# Mutating a minibinder against bacterial thioredoxin

The target was a bacterial thioredoxin: MATQTLTQQNFKQTIEDHDIVLVDFWASWCGPCRSFAPTFESSSDKHTDVVHGKVDTEAEAELAAGAGIRSIPTIMAFREGVLVFNQAGALPPAALEDLIGQVRALDMDEVRKQIAQAPSGS

The starting binder was: DSYEFVMMRLRPAKSEEAARRVVAELRREFERRYGKDPRYVFEINVFRSGKAIFVNLTVYKRQ

The predicted pose of the binder on its target:
Amino acid sequence: MATQTLTQQNFKQTIEDHDIVLVDFWASWCGPCRSFAPTFESSSDKHTDVVHGKVDTEAEAELAAGAGIRSIPTIMAFREGVLVFNQAGALPPAALEDLIGQVRALDMDEVRKQIAQAPSGS
Amino acid sequence: DSYEFVMMRLRPAKSEEAARRVVAELRREFERRYGKDPRYVFEINVFRSGKAIFVNLTVYKRQ
């Protein structure tokens, strides 16, 4: 599956409608973003059950600002609508593969229980 | 130097205190598995997603 362009109009729905969504926040002036793009595209061809979304931060300034993006590239991962990974910097191919594996392995019933609990103060 | 990715460990935590324990556990695991070889380095990233906290250990080996 090729990468998908994400915009203000489709970002939320894409994350809600798919089990795993990876997001690459990028811009054309960003050398490291351009260097990372082939790795992200390759991953999208291999992991067709994982949405690989790209947000052009120049075209989608409000979306990027709302997501708290301070530097690019930034990689986010969502599992079942929950943000489970958020790091600035490109990932080498092996790291991106391992990230996908880690996201698939998350116990989302446990994660949702933790989200629902109020902090105990301990 | 260039760095080779070794492994990553993504862990949820239910509180700030639990996150600190996860950080300590991951540091100990790193030290136990890799600490004798100075080519290995690690980073720990902690971020909030709503009320949940996620801790990510990433280990690299200097080439």

All structures and binding effects described here were predicted by computer, and none was measured in an experiment.

## 1. M8K

The starting binder served as the first template. Its Met8, on the first strand, lay against the target's Asp98 and Leu99 and made backbone hydrogen bonds to Asp98 and Gln102. M8K was predicted to diminish binding and was dropped. Lys8 touched target Phe85 and Leu99 and kept the bond to Gln102, but lost Asp98 despite their opposite charges. This partly hydrophobic spot probably suited an uncharged side chain better.

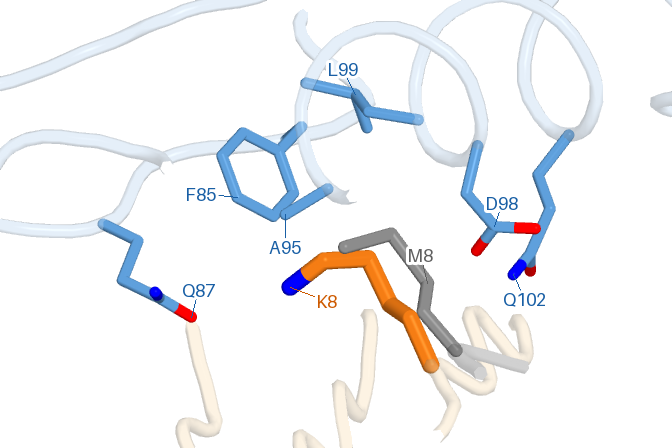
M8K, with the old side chain in gray, the new one in orange, and target residues including Phe85, Asp98, Leu99 and Gln102 in blue. Dashes in these pictures mark polar contacts in a single prediction; some don't hold up in repeat predictions, and the text doesn't count them.

## 2. M8S and P12R

M8S shortened the same methionine, while P12R replaced a first-strand proline that rested on target Val111. The variant was expected to be a much weaker binder and was set aside. No reliable binding pose emerged. Serine may have been too small to cover target Leu99, or arginine too polar beside Val111.

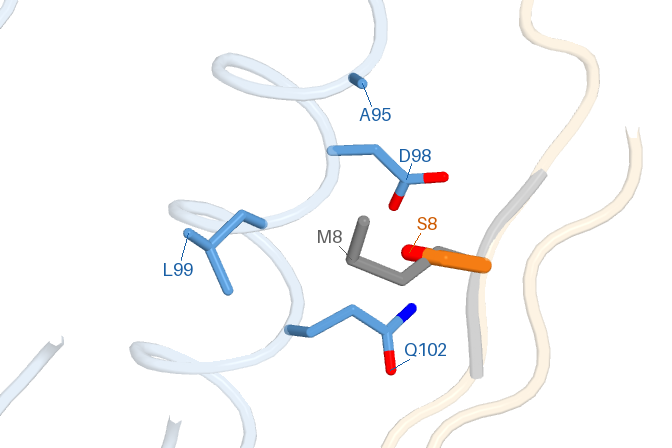
M8S, overlaid on the template's pose, near target Ala95, Asp98, Leu99 and Gln102.

## 3. N45S and S49V

On the binder's second strand, Asn45 and Ser49 hydrogen-bonded to the target backbone at Asn86 and Leu83, respectively. Together, N45S and S49V were predicted to destabilize the complex severely, so the template stayed. The variant could not be placed with confidence. Valine lacks a hydroxyl and serine is shorter than asparagine, so either bond may have been lost.

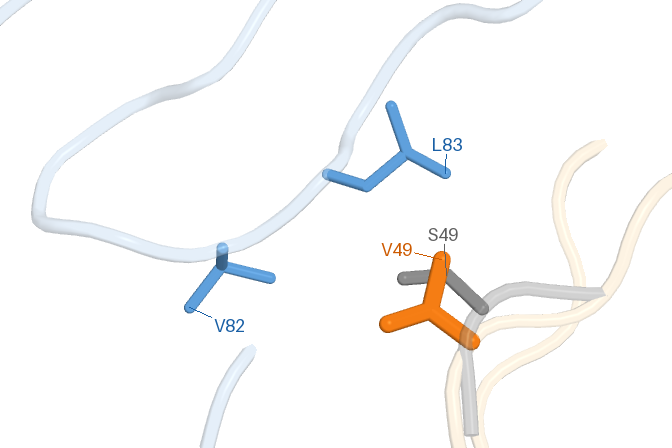
S49V beside target Val82 and Leu83.

## 4. L10N and N56Q

L10N altered a first-strand leucine that leaned on target Gln102 and bonded to it through the backbone. N56Q lengthened a third-strand asparagine hydrogen-bonded to target Gln87. Predicted binding diminished sharply, and neither mutation was kept. The pose was uncertain, but the loss of leucine's nonpolar surface or a misplaced amide could have been responsible.

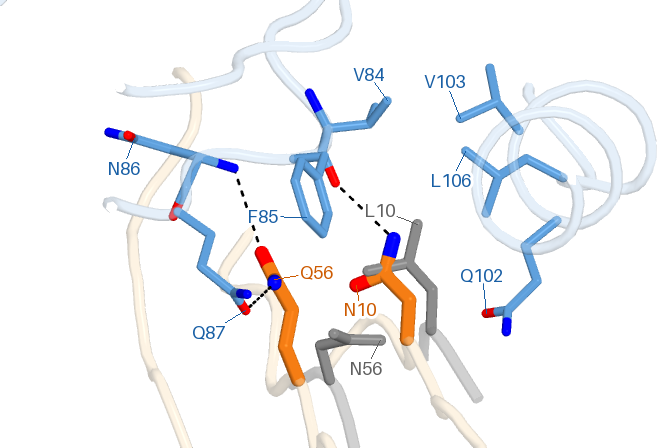
L10N and N56Q with target Val84, Phe85, Gln87 and Gln102.

## 5. E17A and F47Y

E17A changed a helix residue with no steady target contact, and F47Y a second-strand ring lying along target Leu83 through Asn86. The result was expected to be a weaker binder and was discarded. Tyr47 hydrogen-bonded to the backbone of target Val84 and Phe85 but left Leu83, while Ala17 made no lasting contact. The new bonds may not have repaid the cost of taking a hydroxyl out of water, though E17A could also have contributed.

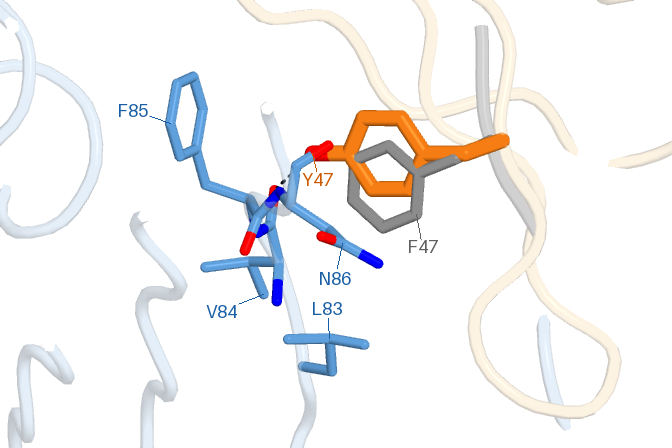
F47Y against target Leu83, Val84, Phe85 and Asn86.

## 6. K51H

The binder's loop residue Lys51 only grazed target Ile115 and Gln117. K51H left predicted binding essentially unchanged, and the template retained lysine. His51 settled against Ile115, but this apparently peripheral contact brought no net benefit.

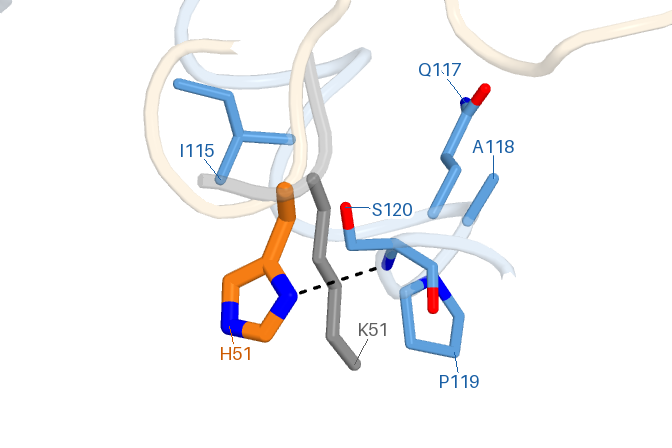
K51H near target Ile115, Gln117, Ala118 and Pro119.

## 7. F42Y and V55I

F42Y and V55I affected the second and third strands, at positions with no steady target contact. The pair was predicted to boost binding, and the variant became the template. Neither new residue engaged the target, although binder Lys51 now met target Pro119. The contacts did not clearly explain the gain; a subtle adjustment of the binder's own sheet was one possibility.

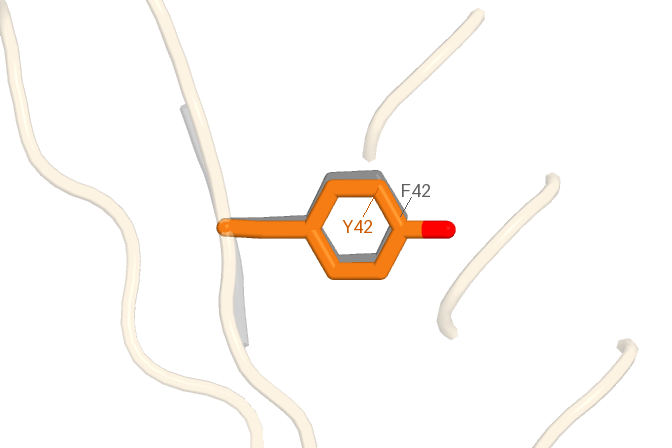
F42Y, with no target residue near enough to be drawn.

## 8. L10M and P12W

L10M and P12W replaced the first-strand residues that touched target Gln102 and Val111, respectively. The variant was expected to bind about as well as the template and was not adopted. Met10 contacted target Val84, Gln102 and Val103, and Trp12 spread over target Leu106, Val111 and Gln114. Binder Asn56 also gained hydrogen bonds. However, the backbone bonds from binder position 10 to target Gln102 and from Met8 to target Asp98 disappeared, perhaps cancelling those gains.

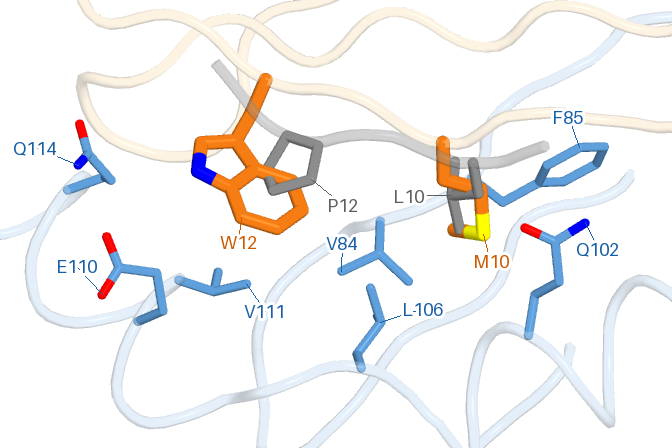
L10M and P12W among target Val84, Gln102, Leu106, Val111 and Gln114.

## 9. S15D and K61R

Neither Ser15, in a binder loop, nor Lys61, on the third strand, touched the target consistently. S15D with K61R was predicted to stabilize the complex, and both entered the template. Asp15 just brushed target Pro119, which binder Lys51 no longer lay against, and Arg61 had no steady partner. These contacts offered little explanation. Aspartate often caps the start of a helix and might have done so here, but neither mutation was tested alone.

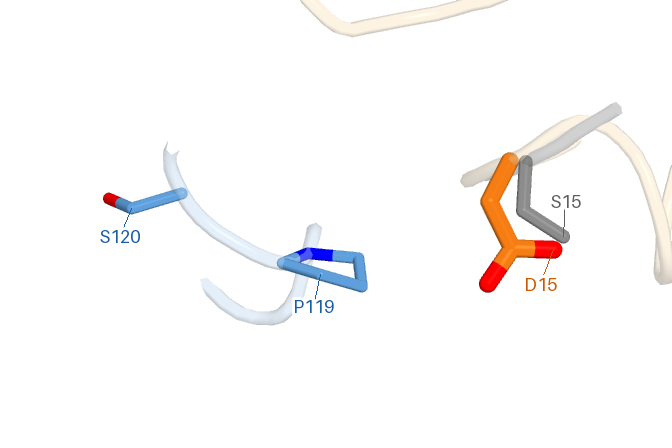
S15D near target Pro119 and Ser120.

## 10. K14N and S49M

K14N replaced a loop lysine resting on target Gln114, and S49M the serine bonded to the backbone of target Leu83. A far weaker binder was predicted, leaving the template unchanged. No dependable pose was found. Methionine, like valine in variant 3, could not supply serine's hydroxyl, a plausible shared cause, although both variants carried another mutation.

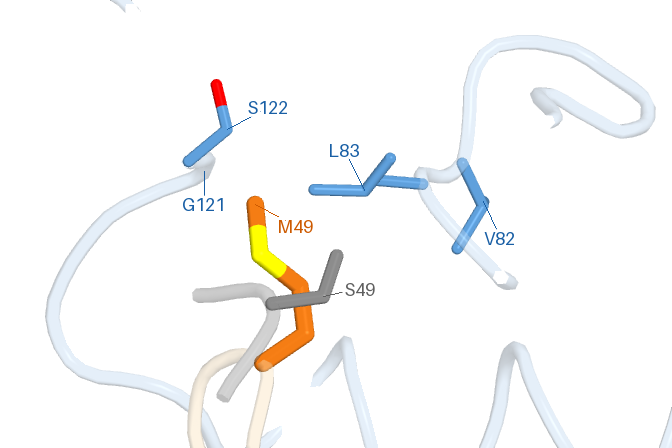
S49M with target Val82, Leu83, Gly121 and Ser122.

## 11. P12A and F54Y

Binder Pro12 sat against target Val111, and Phe54, on the third strand, against target Val82 and Val84. Combining P12A and F54Y was predicted to diminish binding greatly, and the pair was rejected. The binder's placement was unresolved. A hydroxyl among valines could have been costly, as could losing proline's restraint on the backbone.

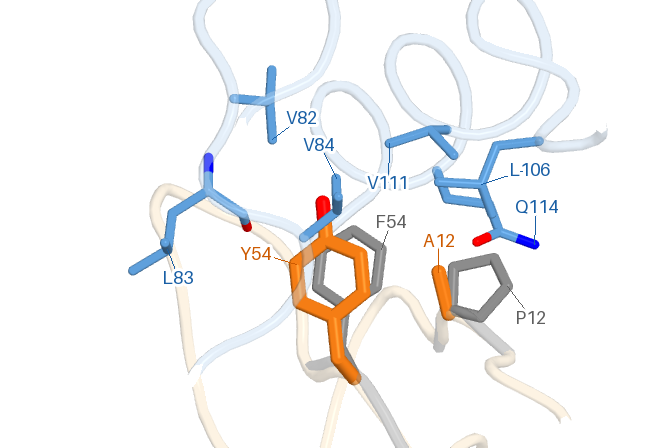
F54Y and P12A, overlaid on the template's pose, with target Val82, Val84, Leu106 and Val111.

## 12. L10E

L10E put an acid in place of the leucine next to target Gln102. This mutation alone was predicted to destabilize the complex severely, so leucine stayed. There was no trustworthy pose, but the nearby target Val84 and Val103 probably made a poor environment for a charge. A need for a hydrophobic residue would also fit the results with methionine in variant 8 and asparagine in variant 4.

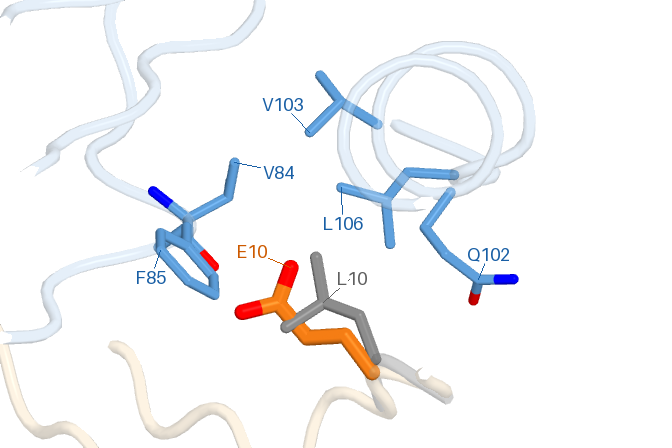
L10E, overlaid on the template's pose, near target Val84, Gln102, Val103 and Leu106.

## 13. A52L

A52L enlarged a third-strand alanine that touched target Ile115. The variant was expected to be a stronger binder and took over as the template. Leu52 reached target Gln114 as well as Ile115, and binder Lys14 gained a backbone hydrogen bond to Gln114. The larger nonpolar side chain likely filled space against this target helix that alanine had left open.

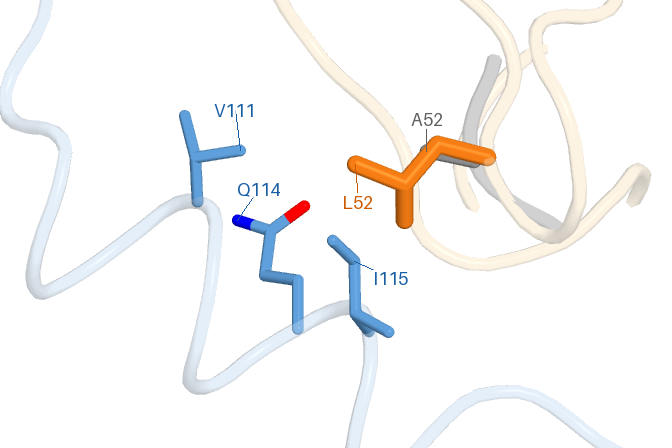
A52L beside target Val111, Gln114 and Ile115.

## 14. K14G and L52E

Binder Lys14 and Leu52 both contacted target Gln114, with Leu52 also covering Ile115. With K14G and L52E, predicted binding diminished steeply, and neither was carried forward. No convincing pose remained. Glutamate may have set a charge against the isoleucine, while glycine may have loosened the loop.

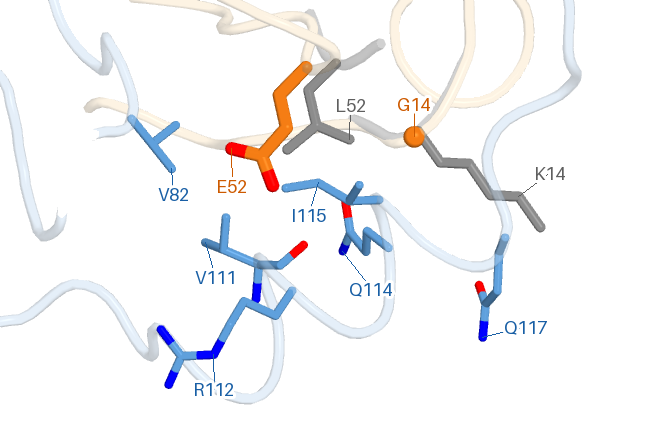
K14G and L52E, overlaid on the template's pose, with target Val111, Gln114 and Ile115.

## 15. N56T

N56T replaced the asparagine that now lay on target Phe85 besides hydrogen-bonding to Gln87. The complex was predicted to be about equally stable, and the template kept asparagine. Thr56 only skimmed those residues, while binder Met8 picked up target Phe85 and binder Leu10 reached target Leu106. The bond to Gln87 thus seemed dispensable, or was offset by shifts elsewhere.

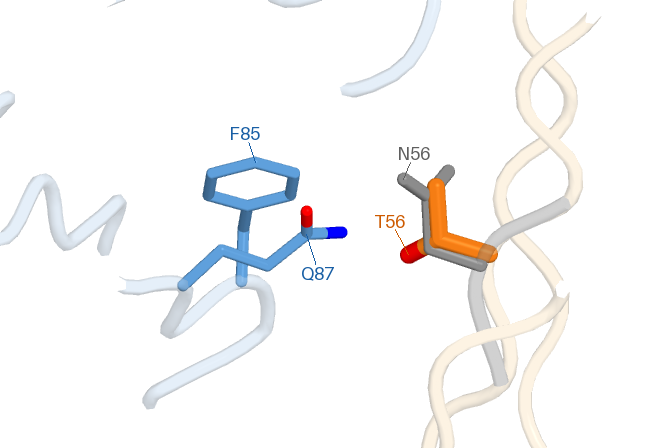
N56T next to target Phe85 and Gln87.

## 16. F5I and F54Y

F5I removed a first-strand ring that covered target Ala94, Ala95 and Asp98, and F54Y modified the ring on target Val82 and Val84. This variant was expected to be a much weaker binder and was dropped. Its pose could not be established. Both variants containing Tyr54 fared badly, but neither isolated it, and losing the ring at position 5 might have sufficed here.

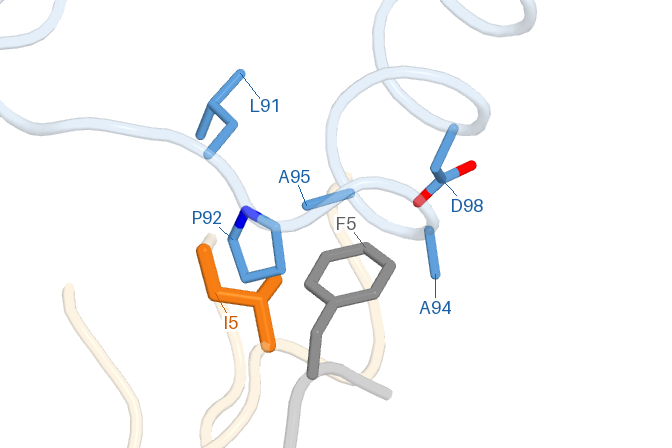
F5I near target Pro92, Ala94, Ala95 and Asp98.

## 17. N45Y and S49V

In this template, Asn45 touched target Gln87, and Ser49 still bonded to the backbone of target Leu83. N45Y with S49V was predicted to destabilize the complex strongly and was not retained. Tyr45 and Val49 kept the same neighbors, but the hydrogen bond vanished, and binder Leu10, Phe54 and Asn56 slipped off target Val84, Val82 and Phe85, respectively. Serine may have held the binder aligned on the target strand, although tyrosine's bulk could also have displaced it.

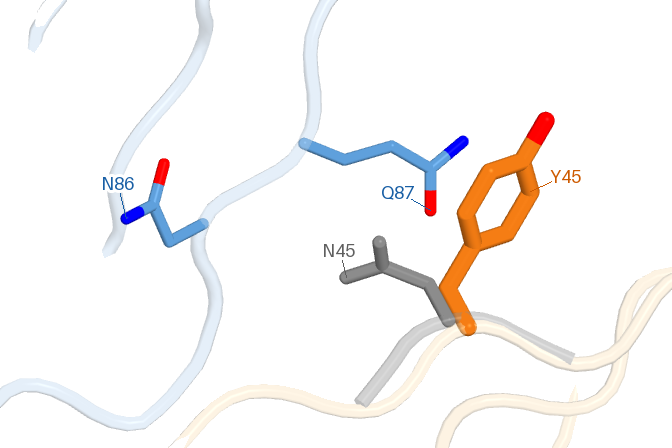
N45Y beside target Asn86 and Gln87.

## 18. D15W and N56Y

D15W and N56Y introduced large aromatics where binder Asp15 met target Pro119 and binder Asn56 engaged target Phe85 and Gln87. The prediction was for greatly diminished binding, so the template stood. No reliable arrangement of the complex emerged. Since threonine had been tolerated at position 56, crowding by either new ring seemed likelier than a lost hydrogen bond.

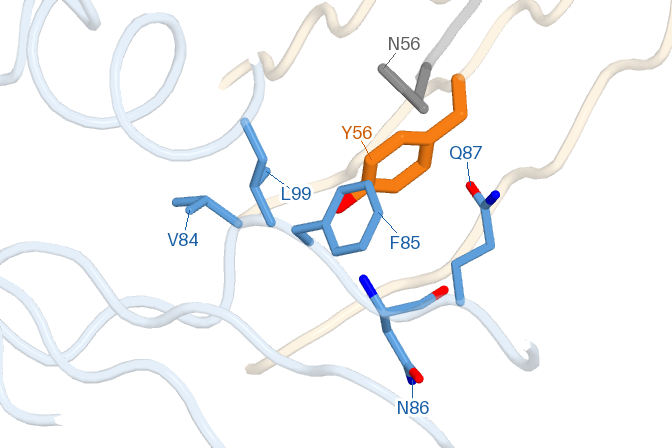
N56Y, overlaid on the template's pose, with target Phe85, Asn86, Gln87 and Leu99.

## 19. F5I

F5I was made on its own, replacing the phenylalanine on target Ala94, Ala95 and Asp98. It was expected to give a far weaker binder and was rejected. Ile5 touched target Pro92 and Ala95 but lost Ala94 and Asp98, and binder Lys14 no longer nestled against target Gln114. A flat ring probably covered the helix's small alanines better than a branched chain could. This mutation could therefore have accounted for variant 16 by itself.

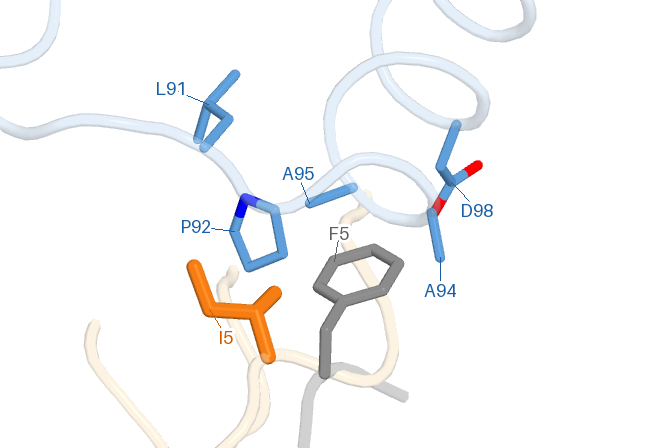
F5I with target Leu91, Pro92, Ala94, Ala95 and Asp98.

## The final design and what the target favors

Variant 13 was the best overall. It carried S15D, F42Y, A52L, V55I and K61R, had a confidently modelled interface, and was expected to be a much stronger binder than the starting design.

Final sequence: DSYEFVMMRLRPAKDEEAARRVVAELRREFERRYGKDPRYVYEINVFRSGKLIFINLTVYRRQ

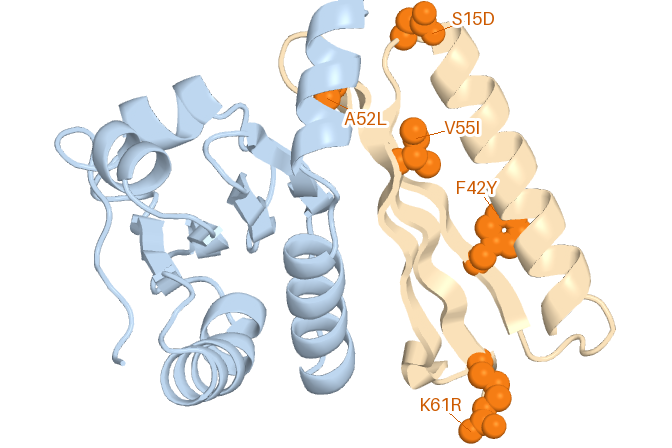
The final complex, with the target in pale blue, the binder in pale orange, and side chains that differ from the start as orange spheres.

The predictions favored a largely hydrophobic sheet face on the binder. Against the target helix running from Ala94 to Val103, that meant an aromatic ring at position 5, methionine at 8 and a nonpolar chain such as leucine at 10. Leucine at 52, against target Gln114 and Ile115, was the only gain traced to a single mutation. Along the target strand from Val82 to Gln87, the predictions favored phenylalanines at 47 and 54 and a small hydrogen-bonding serine at 49, though that evidence came from paired mutations.

Binder positions 12, 51 and 56 each tolerated a substitution, but extra contacts alone did not ensure stronger predicted binding. The predictions argued against lysine at 8, glutamate at 10 and loss of the ring at 5 and, less certainly, against a charge at 52, hydroxyls on the rings at 47 and 54, larger residues at 56, and replacing Lys14 or Ser49.